# Fitting a minibinder to a bacterial protein-tyrosine-phosphatase

How does a helical binder settle against a surface where charged groups lie among nonpolar ones? Covering hydrocarbon is generally favorable, but taking water away from a charge is costly unless a suitable partner replaces it. This site on a bacterial protein-tyrosine-phosphatase poses that problem with its mix of glutamates, arginines, prolines and valines.

Target sequence: MKVLFLCTGNYYRSRFAECLFNALAEKEGLSWRADSRGLATERGVNNVGPMSPYAVKKLKELDISIVGGDRFPRQASPEDFVAAEKIIALDESEHRPLMIERFPEWAEAIEYWLIHDIDKTSPELALGEIERRVRELIKARV

Starting binder, 82 residues: GLETAKRRFDAAEKDFLQASRKLAVALVALRKVKKSGEKGNEEKRKRAEKRVRILAKRHGRKLRAFETAQRRFAEAIRRANQ

Co-folded model of the target and the binder:
């Protein structure tokens, strides 16, 4: 199974979800993998480095190796959506409007969670909820 | 300056979004041809694949131009805030 996680900047929430999913899938012996993209990476004008320190810190606390930690945020493309079997946008309130504006062909076809960015909730709460939801995905049976 | 960088960013964004929409339409159209199961319609499939290749290359160029414009606009903002 190939999963695509989306947030706005591909710096924080979706990178954490990708790294966690891949680590857990590997630990369970699954051939499942995730990638991640940003719906509007240009909005991350104040982001420093390739990946949020909050995401890095949480992954280290979970004893998860960060594969591709030097990779900078990547803008979503239609090819990414076609390649994925499951697409998850992490905050419907923020990401559904972006999907409608930029990728209307997929706006009704993808899954939306409701995990707010740092302006509305703490990194601890947001990353914790992402962890809970990702663990549920890994435990889910067909 | 800042105004010029913003105008270039806005123009690049429009070009990228247009290229993205065209590629998306072409990808959906290709998927429909493959799923329709119209047996022996290889020419229709080949034309759709060719259109996707052309639009994917254009999309890639516009995406890179948009990313460059975004970096320059971000730099201009930082300089203006110093």
């Amino acid at each position: 199974m190939k999963v695509l996680f989306l947030c706005t900047g591909n710096y924080y929430r979706s990178r954490f979800a990708e790294c966690l999913f891949n680590a857990l899938a590997e630990k369970e012996g699954l051939s499942w993998r995730a990638d991640s993209r940003g719906l509007a990476t240009e909005r991350g004008v104040n982001n420093v480095g390739p990946m949020s320190p909050y995401a890095v810190k949480k992954l280290k606390e979970l004893d998860i190796s960060i594969v591709g930690g030097d990779r900078f945020p990547r803008q979503a493309s239609p090819e990414d959506f076609v390649a994925a079997e499951k697409i998850i946008a992490l905050d419907e309130s923020e990401h559904r409007p972006l999907m409608i504006e930029r990728f209307p062909e997929w706006a009704e076809a993808i899954e939306y969670w409701l995990i707010h960015d740092i302006d509305k909730t703490s990194p601890e709460l947001a990353l914790g909820e992402i962890e809970r939801r990702v663990r549920e995905l890994i435990k889910a049976r067909v | 300056g800042l105004e010029t960088a913003k105008r270039r960013f806005d123009a690049a964004e429009k070009d990228f979004l247009q290229a993205s929409r065209k590629l998306a339409v072409a990808l959906v159209a290709l998927r429909k041809v493959k799923k329709s199961g119209e047996k022996g319609n290889e020419e229709k499939r080949k034309r759709a694949e060719k259109r996707v290749r052309i639009l994917a290359k254009r999309h890639g160029r516009k995406l890179r131009a948009f990313e460059t414009a975004q970096r320059r606009f971000a730099e201009a903002i930082r300089r203006a805030n110093q």

All structures and outcomes here come from computational prediction, and none has been checked by experiment. Each round makes one substitution in the best design so far, called the reference.

## Round 1: L23Y

Problem: What happens when L23, on the binder's first helix, becomes tyrosine?

Solution: L23Y is predicted to bind worse. Leucine rests against target P78 and E79, whereas the tyrosine variant cannot be placed with confidence. The ring may fit this spot poorly. The starting design remains the reference.

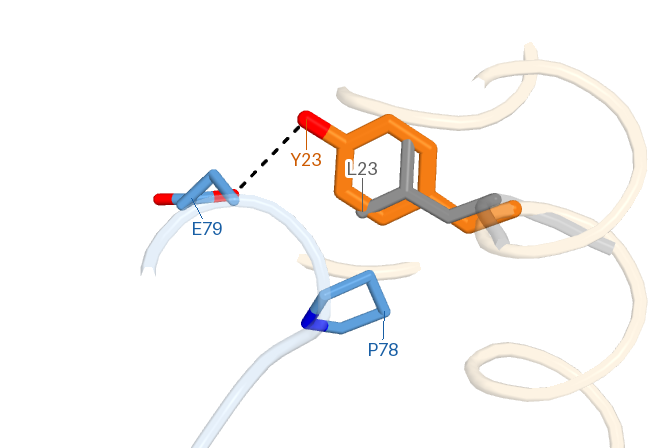
L23Y beside target P78 and E79, with the old side chain gray, the new one orange and target residues blue. These views use one predicted model apiece and draw its polar contacts as dashes; some don't hold up in repeat predictions, and the text doesn't count them.

## Round 2: F16E

Problem: What follows from exchanging the first helix's aromatic F16 for glutamate?

Solution: Predicted binding is greatly improved, and F16E joins the reference. Phenylalanine lies against target Q75, while glutamate only grazes Q75 and A76, which hardly explains the gain.

Elsewhere, binder R21 gains a hydrogen bond to the target's R102 backbone and contact with P104. Binder E13 now packs against target E42, and binder Q70 stops doing so. Removing the ring may let the helix settle more favorably.

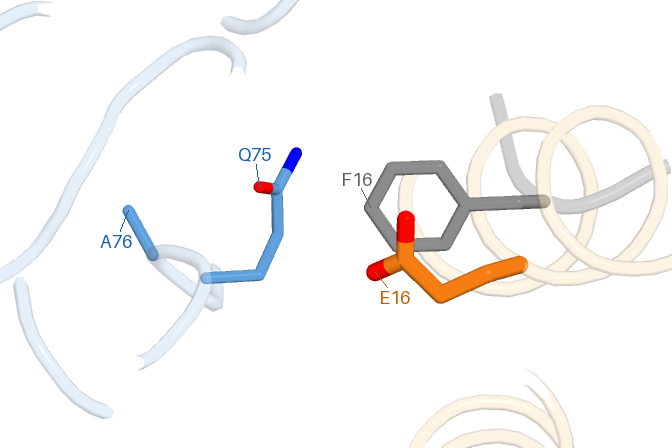
F16E with target Q75 and A76.

## Round 3: F9Y

Problem: How does adding a hydroxyl to F9, early in the first helix, affect the design?

Solution: The modelled interface deteriorates sharply, so F9 stays. Phenylalanine contacts target E42. Tyrosine keeps that contact, reaches V45 and hydrogen-bonds to the E42 backbone. These added contacts do not explain the loss, though stripping water from the hydroxyl might cost more than the bond repays.

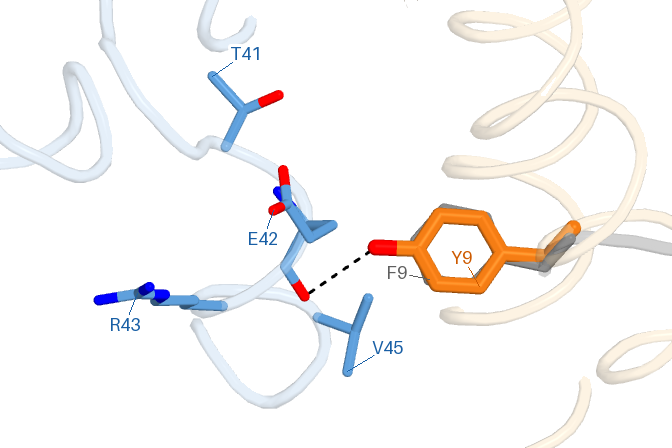
F9Y with target T41, E42, R43 and V45.

## Round 4: L17E

Problem: Binder L17, on the first helix, sits by target R102. How does glutamate fare here?

Solution: L17E is far less likely to bind, by the model, and is dropped. Leucine leans on R102, but the glutamate variant has no reliable placement. Arginine has a hydrocarbon stem as well as a charge, and nonpolar contact may matter more here.

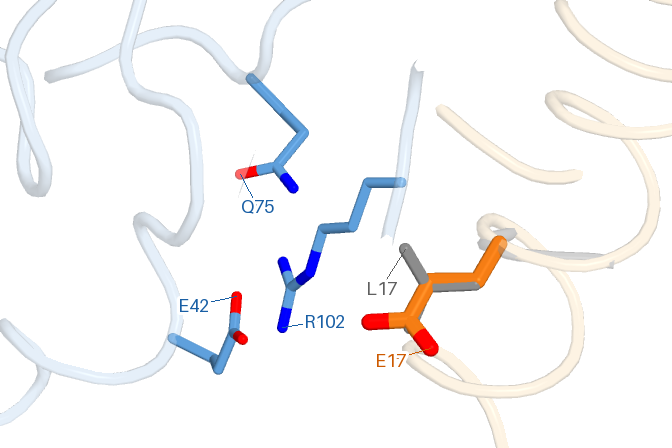
L17E laid onto the earlier design's pose, with target E42, Q75 and R102.

## Round 5: H59T

Problem: What does threonine do in place of H59, on the binder's second helix?

Solution: H59T is predicted to destabilize the complex severely, so H59 is kept. Histidine touches target S77; with threonine, the binding arrangement is uncertain. The shorter side chain may fail to span the gap.

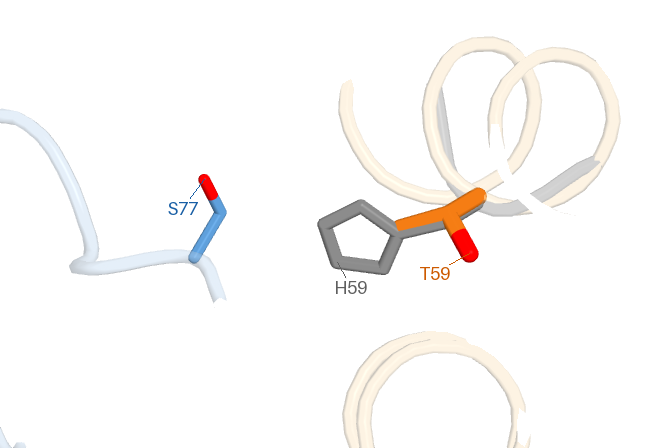
H59T superimposed on the earlier pose, with target S77.

## Round 6: A24R

Problem: What if the first helix carries arginine instead of A24?

Solution: Predicted binding is greatly reduced, and alanine stays. Its methyl group nestles against target P78 and W106, while the arginine variant finds no dependable position. There is probably too little room for a long, charged chain.

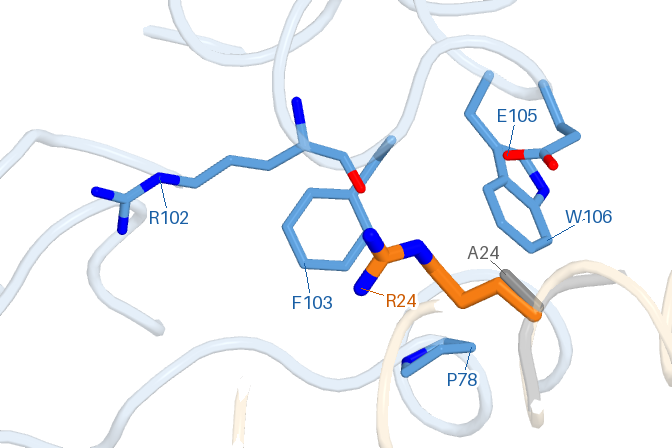
A24R laid onto the earlier pose, with target P78, R102, F103, E105 and W106.

## Round 7: L23I

Problem: How does binder L23 compare with its isomer, isoleucine?

Solution: L23I is predicted to bind far worse and is set aside. Leucine's contact with target P78 and E79 gives way to an uncertain complex. Since size and hydrophobicity are similar, the position of the branch may matter, either for fit or for helix stability.

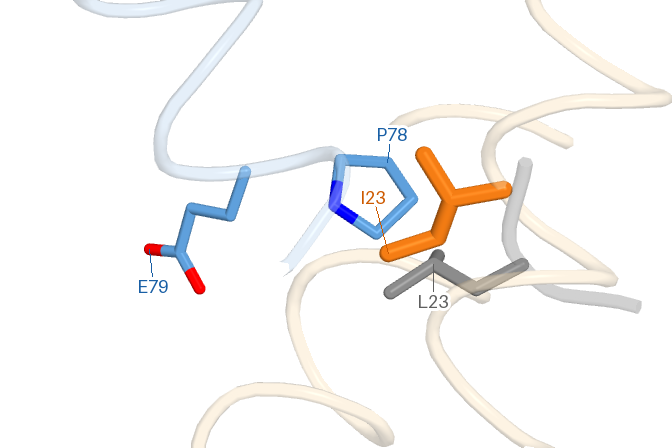
L23I with target P78 and E79.

## Round 8: S20W

Problem: What is the effect of tryptophan at S20, in the binder's first helix?

Solution: The model makes binding much less likely, so S20 remains. Serine only brushes target P78 and F103, and with tryptophan no convincing arrangement emerges. Light contact need not mean spare room, and the indole may crowd the interface.

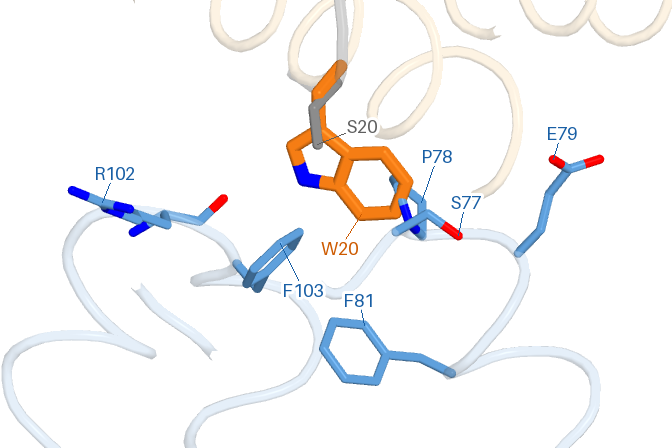
S20W overlaid on the earlier pose, with target residues including P78, F81 and F103.

## Round 9: L23M

Problem: How does unbranched methionine perform in place of binder L23?

Solution: The modelled interface deteriorates greatly, and leucine is retained. Methionine still meets target E79 but loses P78. Together with the tyrosine and isoleucine results, this suggests that leucine's particular shape suits the spot.

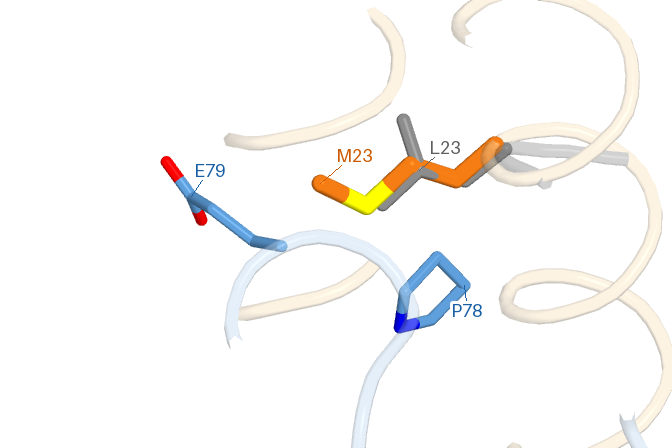
L23M with target P78 and E79.

## Round 10: R21L

Problem: What happens when the first helix's R21 becomes leucine?

Solution: R21L is predicted to bind much worse and is not kept. Arginine hydrogen-bonds to the target's R102 backbone, lies against P104 and forms a salt bridge with E105. Leucine makes no consistent contact, and the binder sits differently. Arginine's polar links probably help position it on this loop.

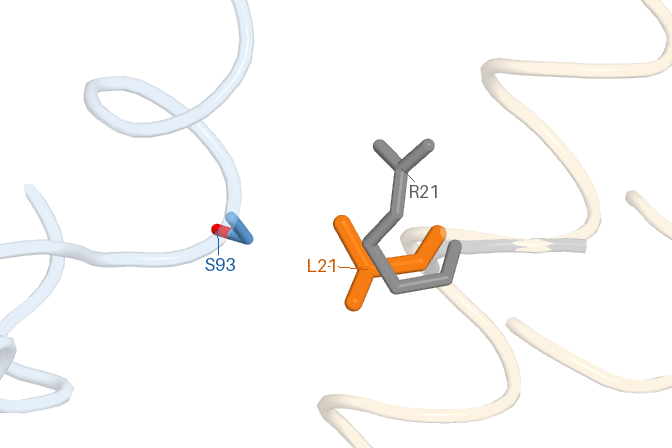
R21L with the old binder laid onto the new pose, beside target S93.

## Round 11: Q70R

Problem: How does the design respond to arginine at Q70, on the second helix?

Solution: Q70R is predicted to bind better and joins F16E in the reference. Glutamine hydrogen-bonds to the backbone of target T41. Arginine both hydrogen-bonds to T41 and rests against it, and also bonds to the target's P73 backbone. Its longer reach may account for the gain, which comes even though binder E13 loses its salt bridge with target R102.

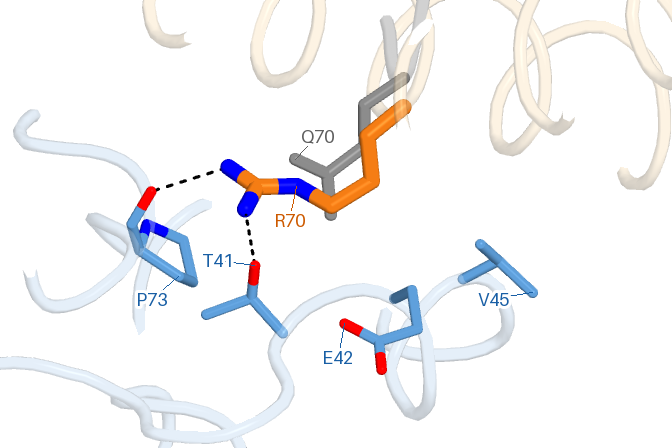
Q70R with target T41, E42, V45 and P73.

## Round 12: F73Y

Problem: What does a hydroxyl on F73, in the binder's second helix, do?

Solution: Predicted binding is essentially unchanged, and the reference keeps F73. Either ring lies against target V45, so the hydroxyl appears to add little and cost little.

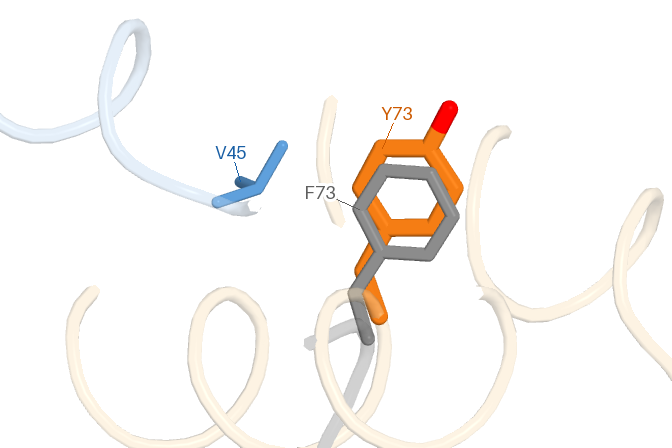
F73Y with target V45.

## Round 13: R21V

Problem: How does valine fare in place of binder R21?

Solution: R21V is predicted to destabilize the complex greatly, so arginine stays. Its links to target R102, P104 and E105 give way to an unreliable placement. Like leucine, valine offers no side-chain hydrogen bond or charge, a plausible reason for both results.

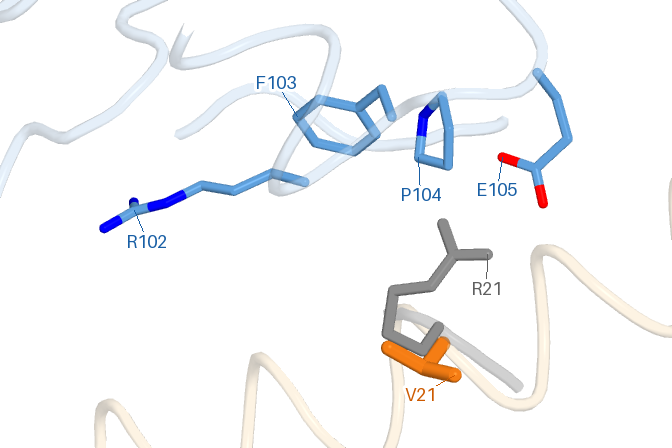
R21V laid onto the earlier pose, with target R102, F103, P104 and E105.

## Round 14: L23V

Problem: What results from shortening binder L23 to valine?

Solution: Predicted binding is sharply reduced, and L23 remains. Valine holds no lasting contact where leucine meets target P78 and E79. The binder shifts, its L17 loses target R102, and its R21 loses the R102 backbone bond and P104 contact. A poor local fit seems to spread along the helix.

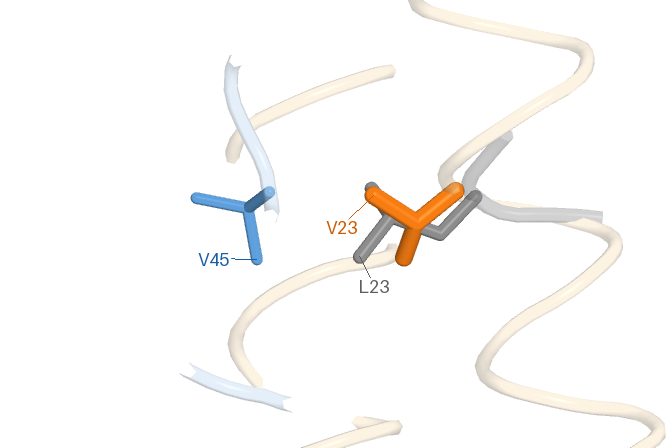
L23V with the old binder overlaid on the new pose, beside target V45.

## Round 15: L27F

Problem: What if phenylalanine replaces L27, farther along the first helix?

Solution: L27F is less likely to bind, by the model, and is dropped. Leucine covers target P78, E79 and V82. Phenylalanine instead meets target P50 and F72, with the binder in another pose. The ring may be too bulky for the original patch.

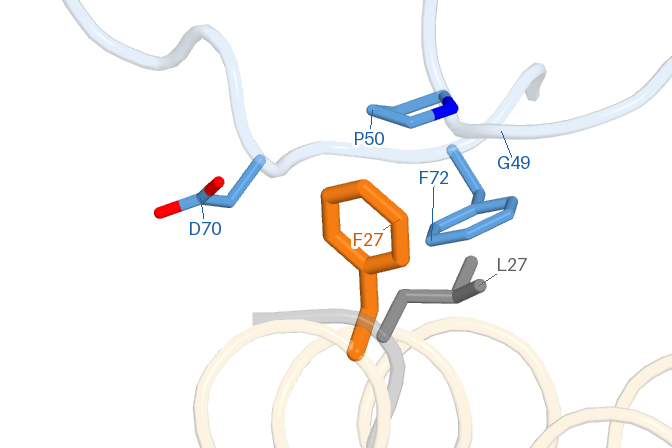
L27F with the old binder laid onto the new pose, near target G49, P50, D70 and F72.

## Round 16: E13L

Problem: How does exchanging the first helix's E13 for leucine affect the complex?

Solution: The modelled interface improves, and E13L enters the reference. Glutamate lies against target E42, bringing negative charges together. Leucine keeps the packing and presumably relieves the repulsion. Binder E16 also gains a hydrogen bond to target Q75, which may contribute.

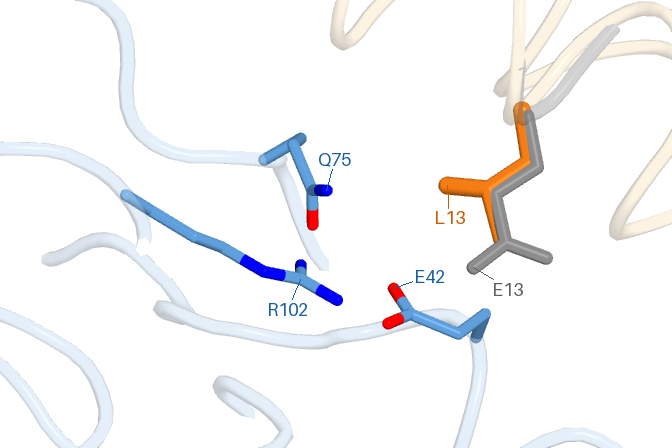
E13L with target E42, Q75 and R102.

## What this target wants from a binder

The best design of the series carries E13L, F16E and Q70R. It is predicted to bind far better than the start, with a confidently modelled interface.

Final sequence: GLETAKRRFDAALKDELQASRKLAVALVALRKVKKSGEKGNEEKRKRAEKRVRILAKRHGRKLRAFETARRRFAEAIRRANQ

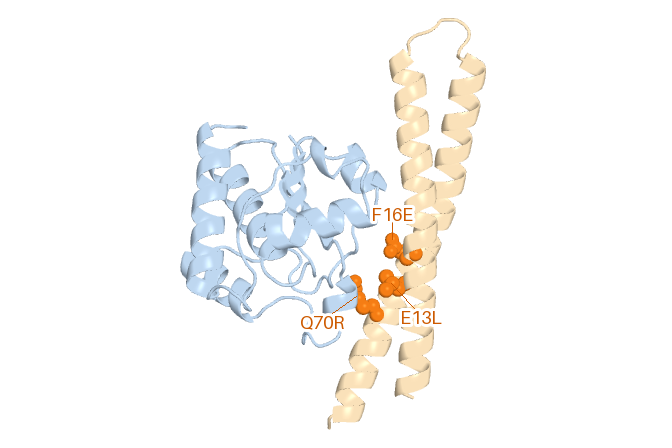
The whole final complex, with the target pale blue, the binder pale orange and the side chains of E13L, F16E and Q70R as orange spheres.

The predictions favor closely fitted nonpolar side chains around target P78: leucine at binder positions 23 and 27 and alanine at 24, with a small serine at 20 and histidine at 59 nearby. Along the target stretch from R102 to E105, they favor binder L17 for packing and R21 for hydrogen bonding and charge pairing.

Beside target E42, uncharged binder F9 and L13 are preferred. Polar side chains suit the neighboring spots, with binder E16 facing target Q75 and binder R70 linking target T41 and P73. At binder position 73, either phenylalanine or tyrosine serves against target V45.

The predictions argue against extra bulk at binder positions 20, 24 and 27, every replacement tried at 23, and threonine at 59. They also disfavor tyrosine at 9, phenylalanine at 16, aliphatic residues at 21, and glutamate at 13 or 17.